The target was a GCN5-related N-acetyltransferase, a member of a family of enzymes that transfer acetyl groups from acetyl-CoA.

Target sequence: MEKRIEIRRATENDIAPIAAIGRQTFEETFSDTNTEEDMRKYISENFTEEKIAKEISGSESIFLIALHDGTAAAYMKLNTGSAQTEKQGDALEIQRLYVAASKKGMGIGRRMIASAEEIARVRGLCRIWLGVWEHNEPALAFYKKCGFRVFSSHDFVLGTDRQTDMLMEKNI

Starting binder: ESFLENLRKLLEKAEELGFTESEIKELRSFFRMARAAYKKDPFEFLEYAQRFLSYFKYQLKKRGIDFEFFQ

Backbone model:
């Protein structure tokens, strides 16, 4: 029997669960380091409900939440217009997609991308795009399976340091 | 800041373990970008710290070293 996954636009009632997913994702990322106590302090000070609330209230950003049997499982932050992290015109940017580790492998990420595609169509936007670290092979493979293709790259330069993200897009 | 100091120590350990010049450049770049984001953008900090740890663990694995060795 297939378990129910619901994906919808987040409201102010979703601020707390969204913030919790963000904190949990951070904790899961660093769970095997010897810095756990210091990391928890950083998380409590910086991954707050107040910060999420401010972002959700922004007019050019759209938050989606995924619920699995009524429990928050994932969230996605989408940007339009000037909220986009790069100038991409009339497009929808996927800036964040976080799926709780316990909820991975259930197709939630793919379904959230399909919801983002629906939003782009309804809003008359011609494409969806995102950046992926050039060496993040699992993410690159995942987005390629979702129909995205690499169309460009972006270099982040800080002093003499250079880091490259691949820019991927899907036409709507 | 103590989390940043732990990343810096891992970078020093990479040098001691004989990571190549290009591998060290990559780790240093991630560290510096994480440091720049630390007080300004926690999601950007998370991204670059994730890249640092992912790359470091990958390079350790290539050398037959488990990351838990550095507990």
């Amino acid at each position: 029997m297939e378990k129910r996954i619901e994906i919808r636009r987040a409201t102010e009632n979703d601020i707390a669960p969204i913030a919790a997913i963000g904190r949990q994702t951070f904790e899961e990322t660093f769970s095997d380091t010897n810095t756990e106590e210091d990391m928890r302090k950083y998380i409590s000070e910086n991954f707050t409900e107040e910060k999420i609330a401010k972002e959700i209230s922004g007019s050019e950003s759209i938050f989606l939440i995924a619920l699995h049997d009524g429990t928050a499982a994932a969230y996605m932050k989408l940007n339009t217009g000037s909220a986009q992290t790069e100038k991409q015109g009339d497009a929808l940017e996927i800036q964040r997609l976080y799926v709780a580790a316990s909820k991975k492998g259930m197709g939630i990420g793919r379904r959230m991308i399909a919801s983002a595609e629906e939003i782009a169509r309804v809003r008359g936007l011609c494409r969806i795009w995102l950046g992926v670290w050039e060496h993040n092979e699992p993410a690159l493979a995942f987005y390629k399976k979702c129909g995205f293709r690499v169309f460009s790259s972006h270099d982040f330069v800080l002093g003499t340091d250079r880091q490259t993200d691949m820019l991927m897009e899907k036409n709507i | 800041e103590s989390f940043l100091e732990n990343l810096r120590k891992l970078l020093e350990k990479a040098e001691e373990l004989g990571f190549t010049e290009s591998e060290i450049k990559e780790l240093r770049s991630f560290f510096r970008m994480a440091r720049a984001a630390y007080k300004k953008d926690p999601f950007e900090f998370l991204e670059y710290a994730q890249r640092f740890l992912s790359y470091f663990k990958y390079q350790l694995k290539k050398r037959g070293i488990d990351f838990e060795f550095f507990q």

The site on the target combined helical aromatics (Phe26, Phe30, Tyr42), the loop residue Phe47, and strands bearing Arg96, Tyr98, Trp133 and the stretch from Phe156 to Asp165. The binder met it with three helices. All structures and binding effects here were computational predictions, not laboratory measurements.

## Candidate 1

According to the prediction, changing the binder's Met33 to Phe gave better binding than the starting design. In helix 2, Met had rested against the target's Phe156, Leu158, Asp161 and Gln163. Phe kept these and added Val157, its broad ring probably covering the strands more fully. This became the running best.

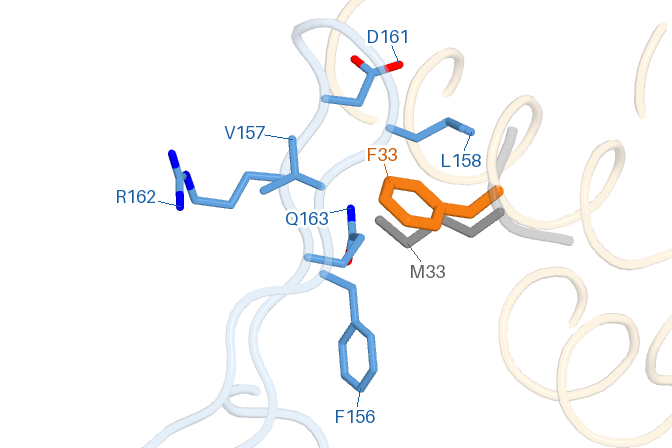
Met33 to Phe beside target Phe156, Val157, Leu158 and Gln163, with the old side chain gray, the new orange and target residues blue. Throughout, dashed lines are the polar contacts of just the one model drawn; the text goes by what most predictions agree on, which may be fewer bonds.

## Candidate 2

Phe3 to Tyr, Arg32 to Met, Phe33 to Tyr and Phe43 to Val together hurt predicted binding badly. The binder could not be placed reliably, leaving the cause unresolved. The substitutions spanned all three helices, altering aromatic contacts and removing the charge that paired with target Asp161.

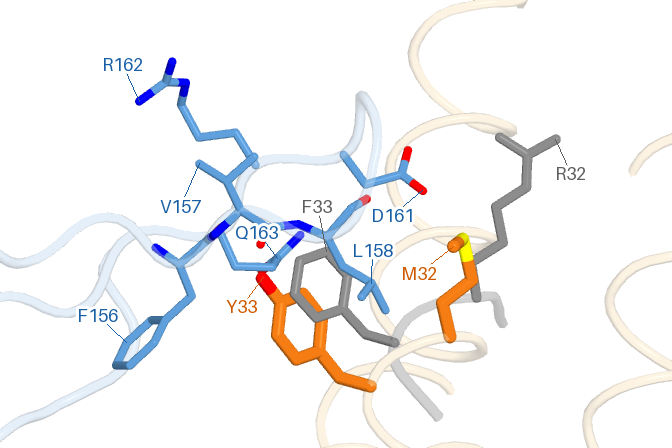
Phe33 to Tyr and Arg32 to Met near target Phe156, Leu158 and Asp161.

## Candidate 3

Phe30 to His, Phe33 to Leu, Leu53 to Arg and Phe67 to Tyr likely made a looser binder than the running best. His30, Arg53 and Tyr67 gained polar contacts with target Gln163 or Asp32, but Leu33 retained only Gln163. Lost strand coverage may have outweighed those gains.

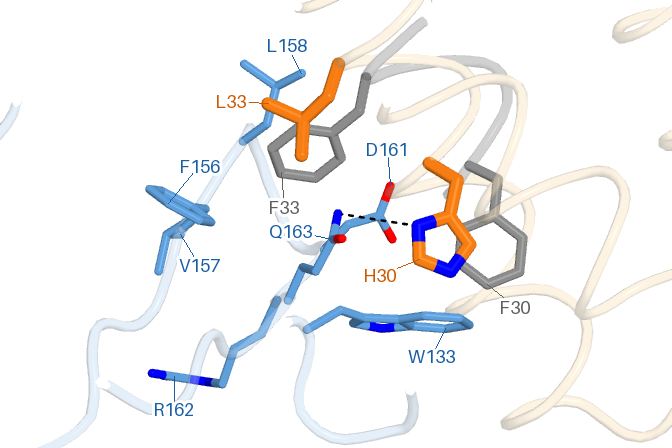
Phe33 to Leu and Phe30 to His near target Trp133, Phe156 and Gln163.

## Candidate 4

The variant with Phe33 to Arg and Leu46 to Phe was predicted to bind about as well as the running best, which stayed unchanged. Arg33 touched only target Phe156. In helix 3, Phe46 gave up target Tyr42 but added Thr25, Thr29 and Tyr98, so a gain may have offset a loss.

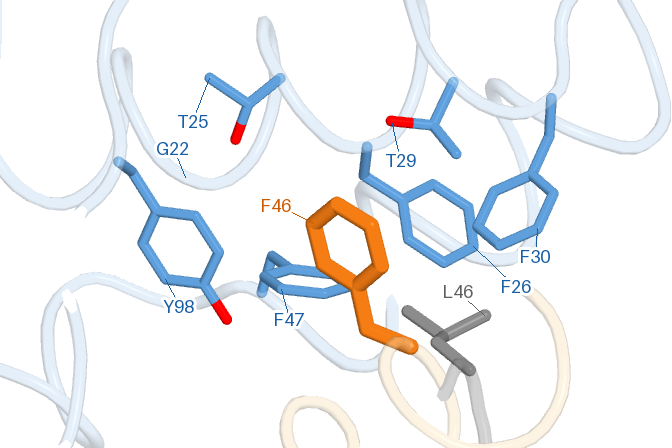
Leu46 to Phe among target Thr25, Phe26, Thr29, Phe47 and Tyr98.

## Candidate 5

Phe43 to Leu with Ala49 to Ile, both in helix 3, hurt computed binding. Leu43 kept target Phe26 and Phe47 but lost Arg96 and Tyr98, neighbours well suited to a flat ring. Ile49, like Ala, touched only target Phe30.

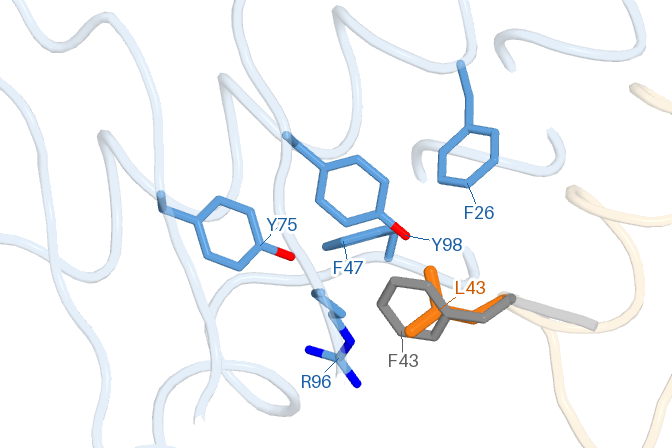
Phe43 to Leu near target Phe47, Arg96 and Tyr98.

## Candidate 6

Glu47 to Met likely loosened binding relative to the running best. In helix 3, Glu had merely grazed target Trp133, and Met found no lasting partner. Some nearby packing shifted, but the contacts did not clearly explain the decline.

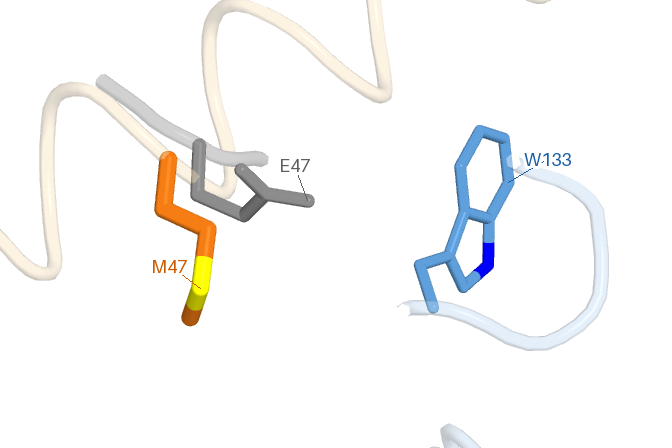
Glu47 to Met near target Trp133.

## Candidate 7

According to the prediction, Glu1 to Ser with Leu46 to Met bound better than the running best, and both were carried forward. Met46 traded target Tyr42 for Thr25 and Tyr98 while keeping Phe26, Phe30 and Phe47, plausibly through its longer reach. Terminal Ser1 only brushed target Asp38, as Glu had, but removing a like charge could also have helped.

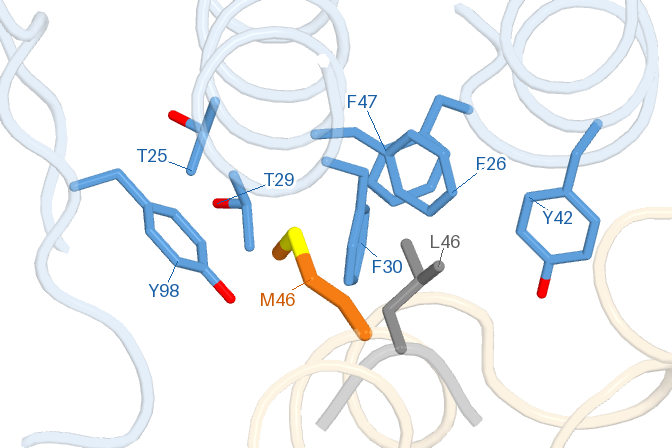
Leu46 to Met among target Thr25, Phe26, Phe30, Phe47 and Tyr98.

## Candidate 8

Phe3 to Leu, Ala36 to Arg, Met46 to Val and Glu47 to Arg jointly weakened modelled binding. Leu3 stayed against the target's helices, Arg36 reached target Leu158, and Arg47 paired with target Asp165. The shorter Val46, however, lost target Thr25 and Tyr98, a possible cause.

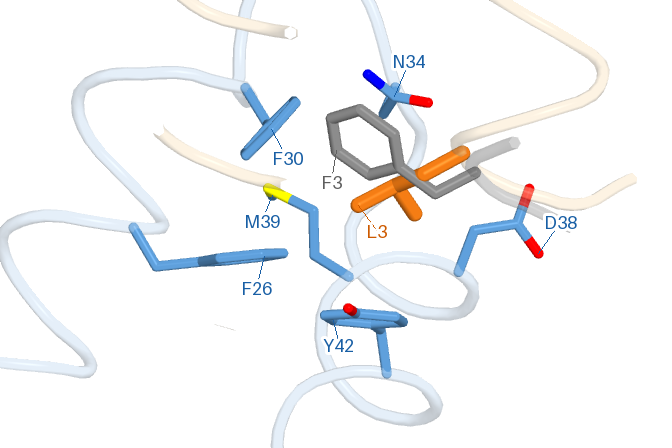
Phe3 to Leu near target Phe26, Phe30, Met39 and Tyr42.

## Candidate 9

Ser2 to Asn with Gln71 to Asn likely gave a looser binder. Asn2 gained a backbone hydrogen bond with target Asp38 while the binder's Asn6 lost its bond there. Terminal residue 71 had no stable contact either way, and the cause remained unclear.

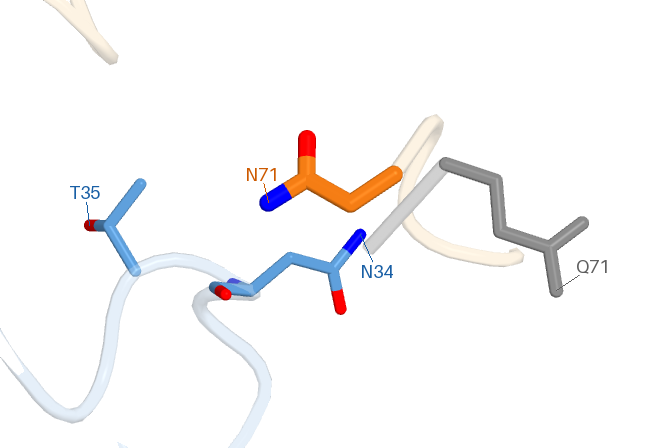
Gln71 to Asn near target Asn34 and Thr35.

## Candidate 10

Predicted binding was about unchanged with Phe3 to Asn, Phe30 to Leu, Arg32 to His and Met46 to Tyr, so the running best stood. Asn3 gave up most of Phe's packing, Leu30 kept the same partners, and His32 replaced the salt bridge to target Asp161 with a hydrogen bond. Tyr46 hydrogen-bonded to target Thr29 and the Thr25 backbone, perhaps compensating.

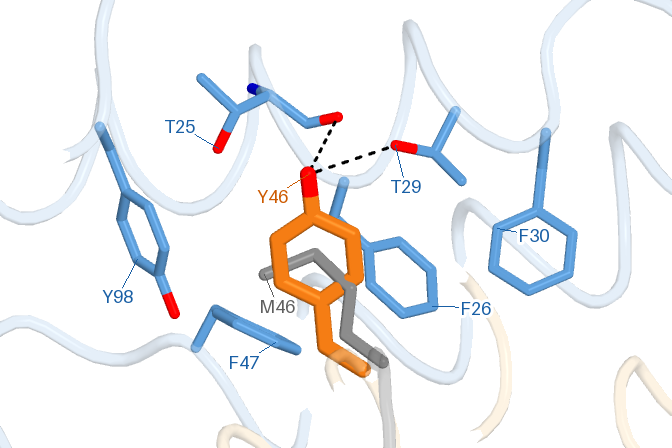
Met46 to Tyr among target Thr25, Phe26, Thr29 and Tyr98.

## Candidate 11

Arg51 to Thr hurt predicted binding severely, and no dependable complex emerged. From helix 3, Arg had lain against target Trp133, hydrogen-bonded to Gln163 and formed a salt bridge with Asp165. Short, neutral Thr presumably could supply neither the reach nor the charge.

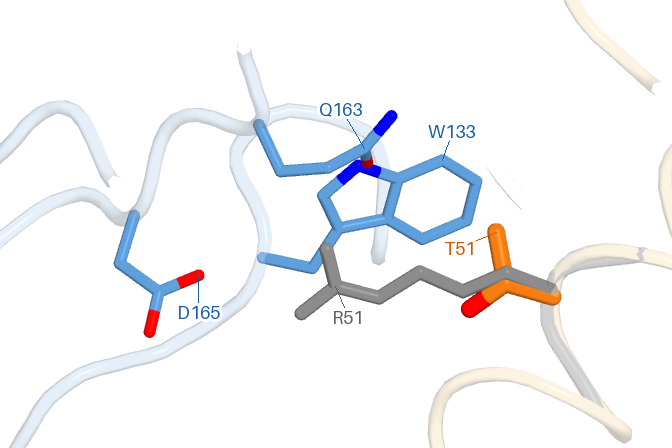
Arg51 to Thr, laid onto the earlier design's pose, near target Trp133, Gln163 and Asp165.

## Candidate 12

Ala36 to Ser likely made the binder neither tighter nor looser, and was not retained. Both small side chains only skimmed target Leu158 from helix 2, apparently leaving the hydroxyl little to do.

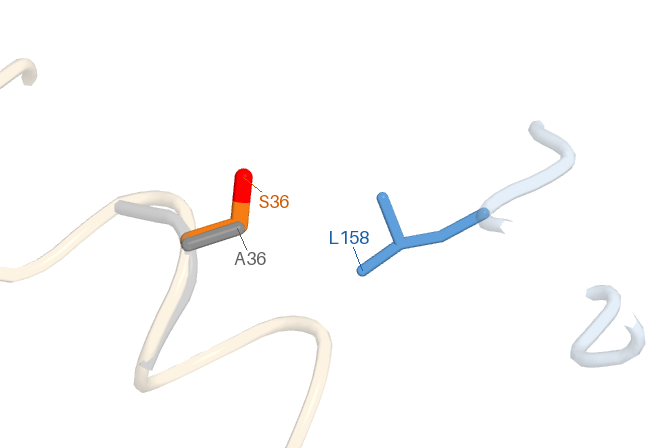
Ala36 to Ser near target Leu158.

## Candidate 13

According to the prediction, Phe45 to Trp with Met46 to Thr bound worse than the running best. Trp45 added target Phe30 and a hydrogen bond to Tyr42, but Thr46 lost target Thr25, Phe47 and Tyr98. As with Val, a short branched residue seemed to underfill this space.

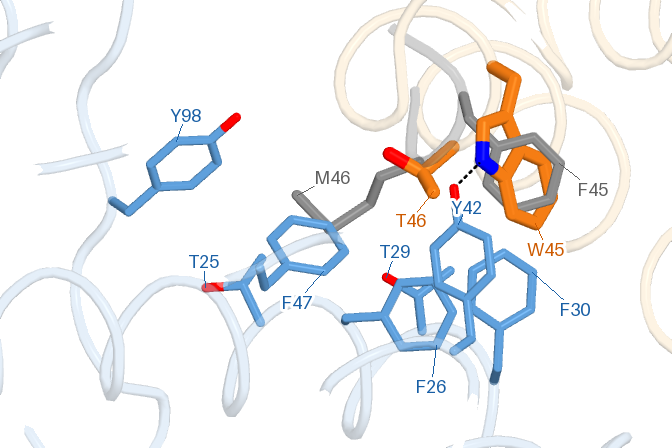
Met46 to Thr and Phe45 to Trp near target Phe26, Phe30, Tyr42 and Phe47.

## Candidate 14

Phe43 to Ala with Lys57 to Arg, both in helix 3, sharply reduced computed binding. Ala43 lost target Phe47 and scarcely reached Arg96 and Tyr98, while Arg57 did not preserve the salt bridge to target Asp32. Either loss could have mattered.

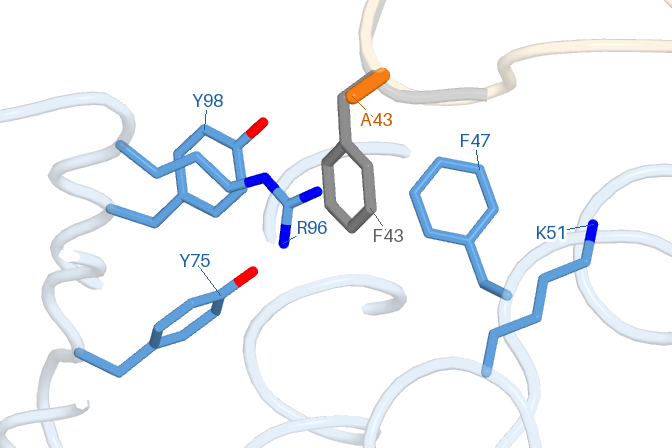
Phe43 to Ala near target Phe47, Arg96 and Tyr98.

## Candidate 15

Tyr48 to Phe likely left binding about level with the running best, and was not kept. The helix 3 ring still met target Gln163 and added Phe156, although the binder's Arg51 lost its hydrogen bond to Gln163. The hydroxyl appeared dispensable.

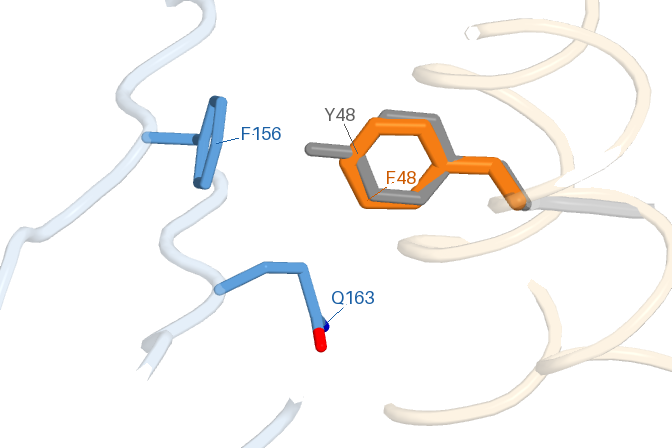
Tyr48 to Phe beside target Phe156 and Gln163.

## Candidate 16

The variant combining Phe30 to Leu, Ala36 to Tyr, Phe43 to His and Ala49 to Gly was predicted to bind better, and became the running best. His43 kept a ring against target Phe47, Arg96 and Tyr98 while hydrogen-bonding to the latter two. Tyr36 settled against target Leu158, Leu30 kept its partners, and Gly49 nearly lost target Phe30. The new contacts plausibly helped, though no substitution was isolated.

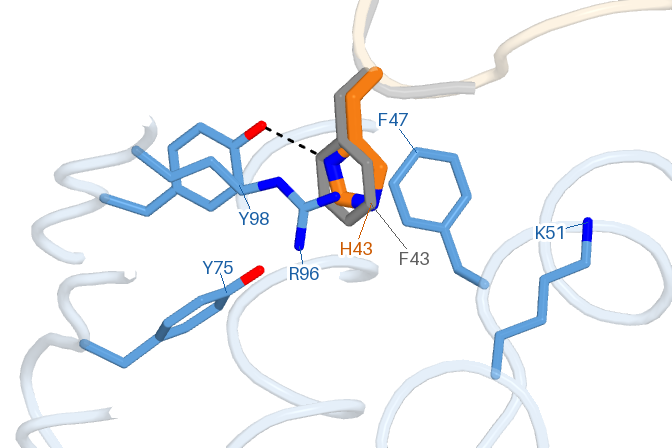
Phe43 to His beside target Phe47, Arg96 and Tyr98.

## Candidate 17

Met46 to Leu with Tyr48 to Glu hurt modelled binding greatly, leaving no trustworthy placement, and was not adopted. Leu46 had been tolerated earlier, so suspicion fell more on Glu48, which replaced the ring against target Gln163 with a negative charge beside an acidic stretch.

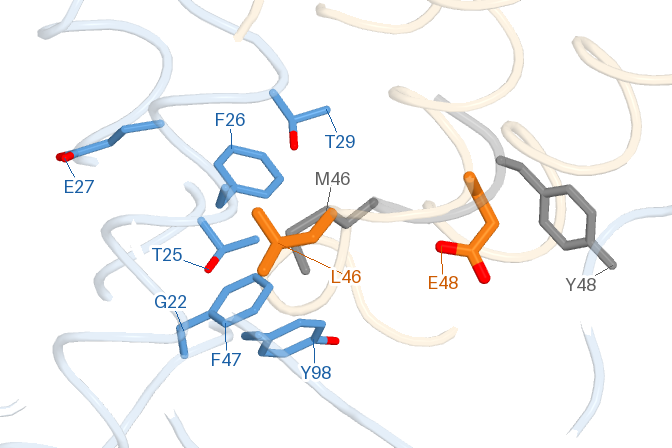
Met46 to Leu and Tyr48 to Glu, laid onto the earlier design's pose, near target Thr25, Phe26, Phe47 and Tyr98.

## The best design

Candidate 16 was the best overall, with a confidently modelled interface and far better predicted binding than the start. It carried Glu1 to Ser, Phe30 to Leu, Met33 to Phe, Ala36 to Tyr, Phe43 to His, Leu46 to Met and Ala49 to Gly.

Final binder: SSFLENLRKLLEKAEELGFTESEIKELRSLFRFARYAYKKDPHEFMEYGQRFLSYFKYQLKKRGIDFEFFQ

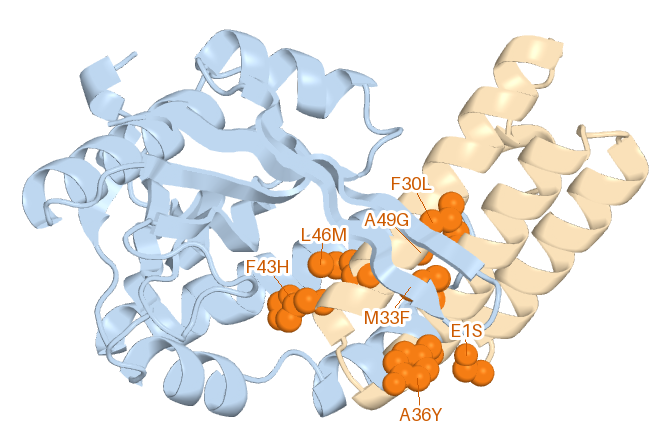
The whole final complex, with the target pale blue, the binder pale orange and side chains differing from the start as orange spheres.

## What the target wanted

The clearest single substitutions favored binder Phe33 across the target's Phe156 to Gln163 stretch, and binder Arg51 against target Trp133 and Asp165. With less certainty, the predictions favored a ring at binder position 43, possibly a polar one, facing target Arg96 and Tyr98. They also favored a long side chain such as Met at 46, reaching target Thr25 and Tyr98 past Phe26 and Phe47. The best design also kept Phe3 and Phe45 against the target's helical aromatics, a ring at 48, and Arg32 and Lys57 paired with target Asp161 and Asp32.

The predictions argued against Thr at binder position 51 and Met at 47. From combined substitutions, they also cautioned against aliphatic residues at 43, short branched ones at 46 and Glu at 48. Added hydrogen bonds or salt bridges often failed to rescue designs that had lost packing elsewhere.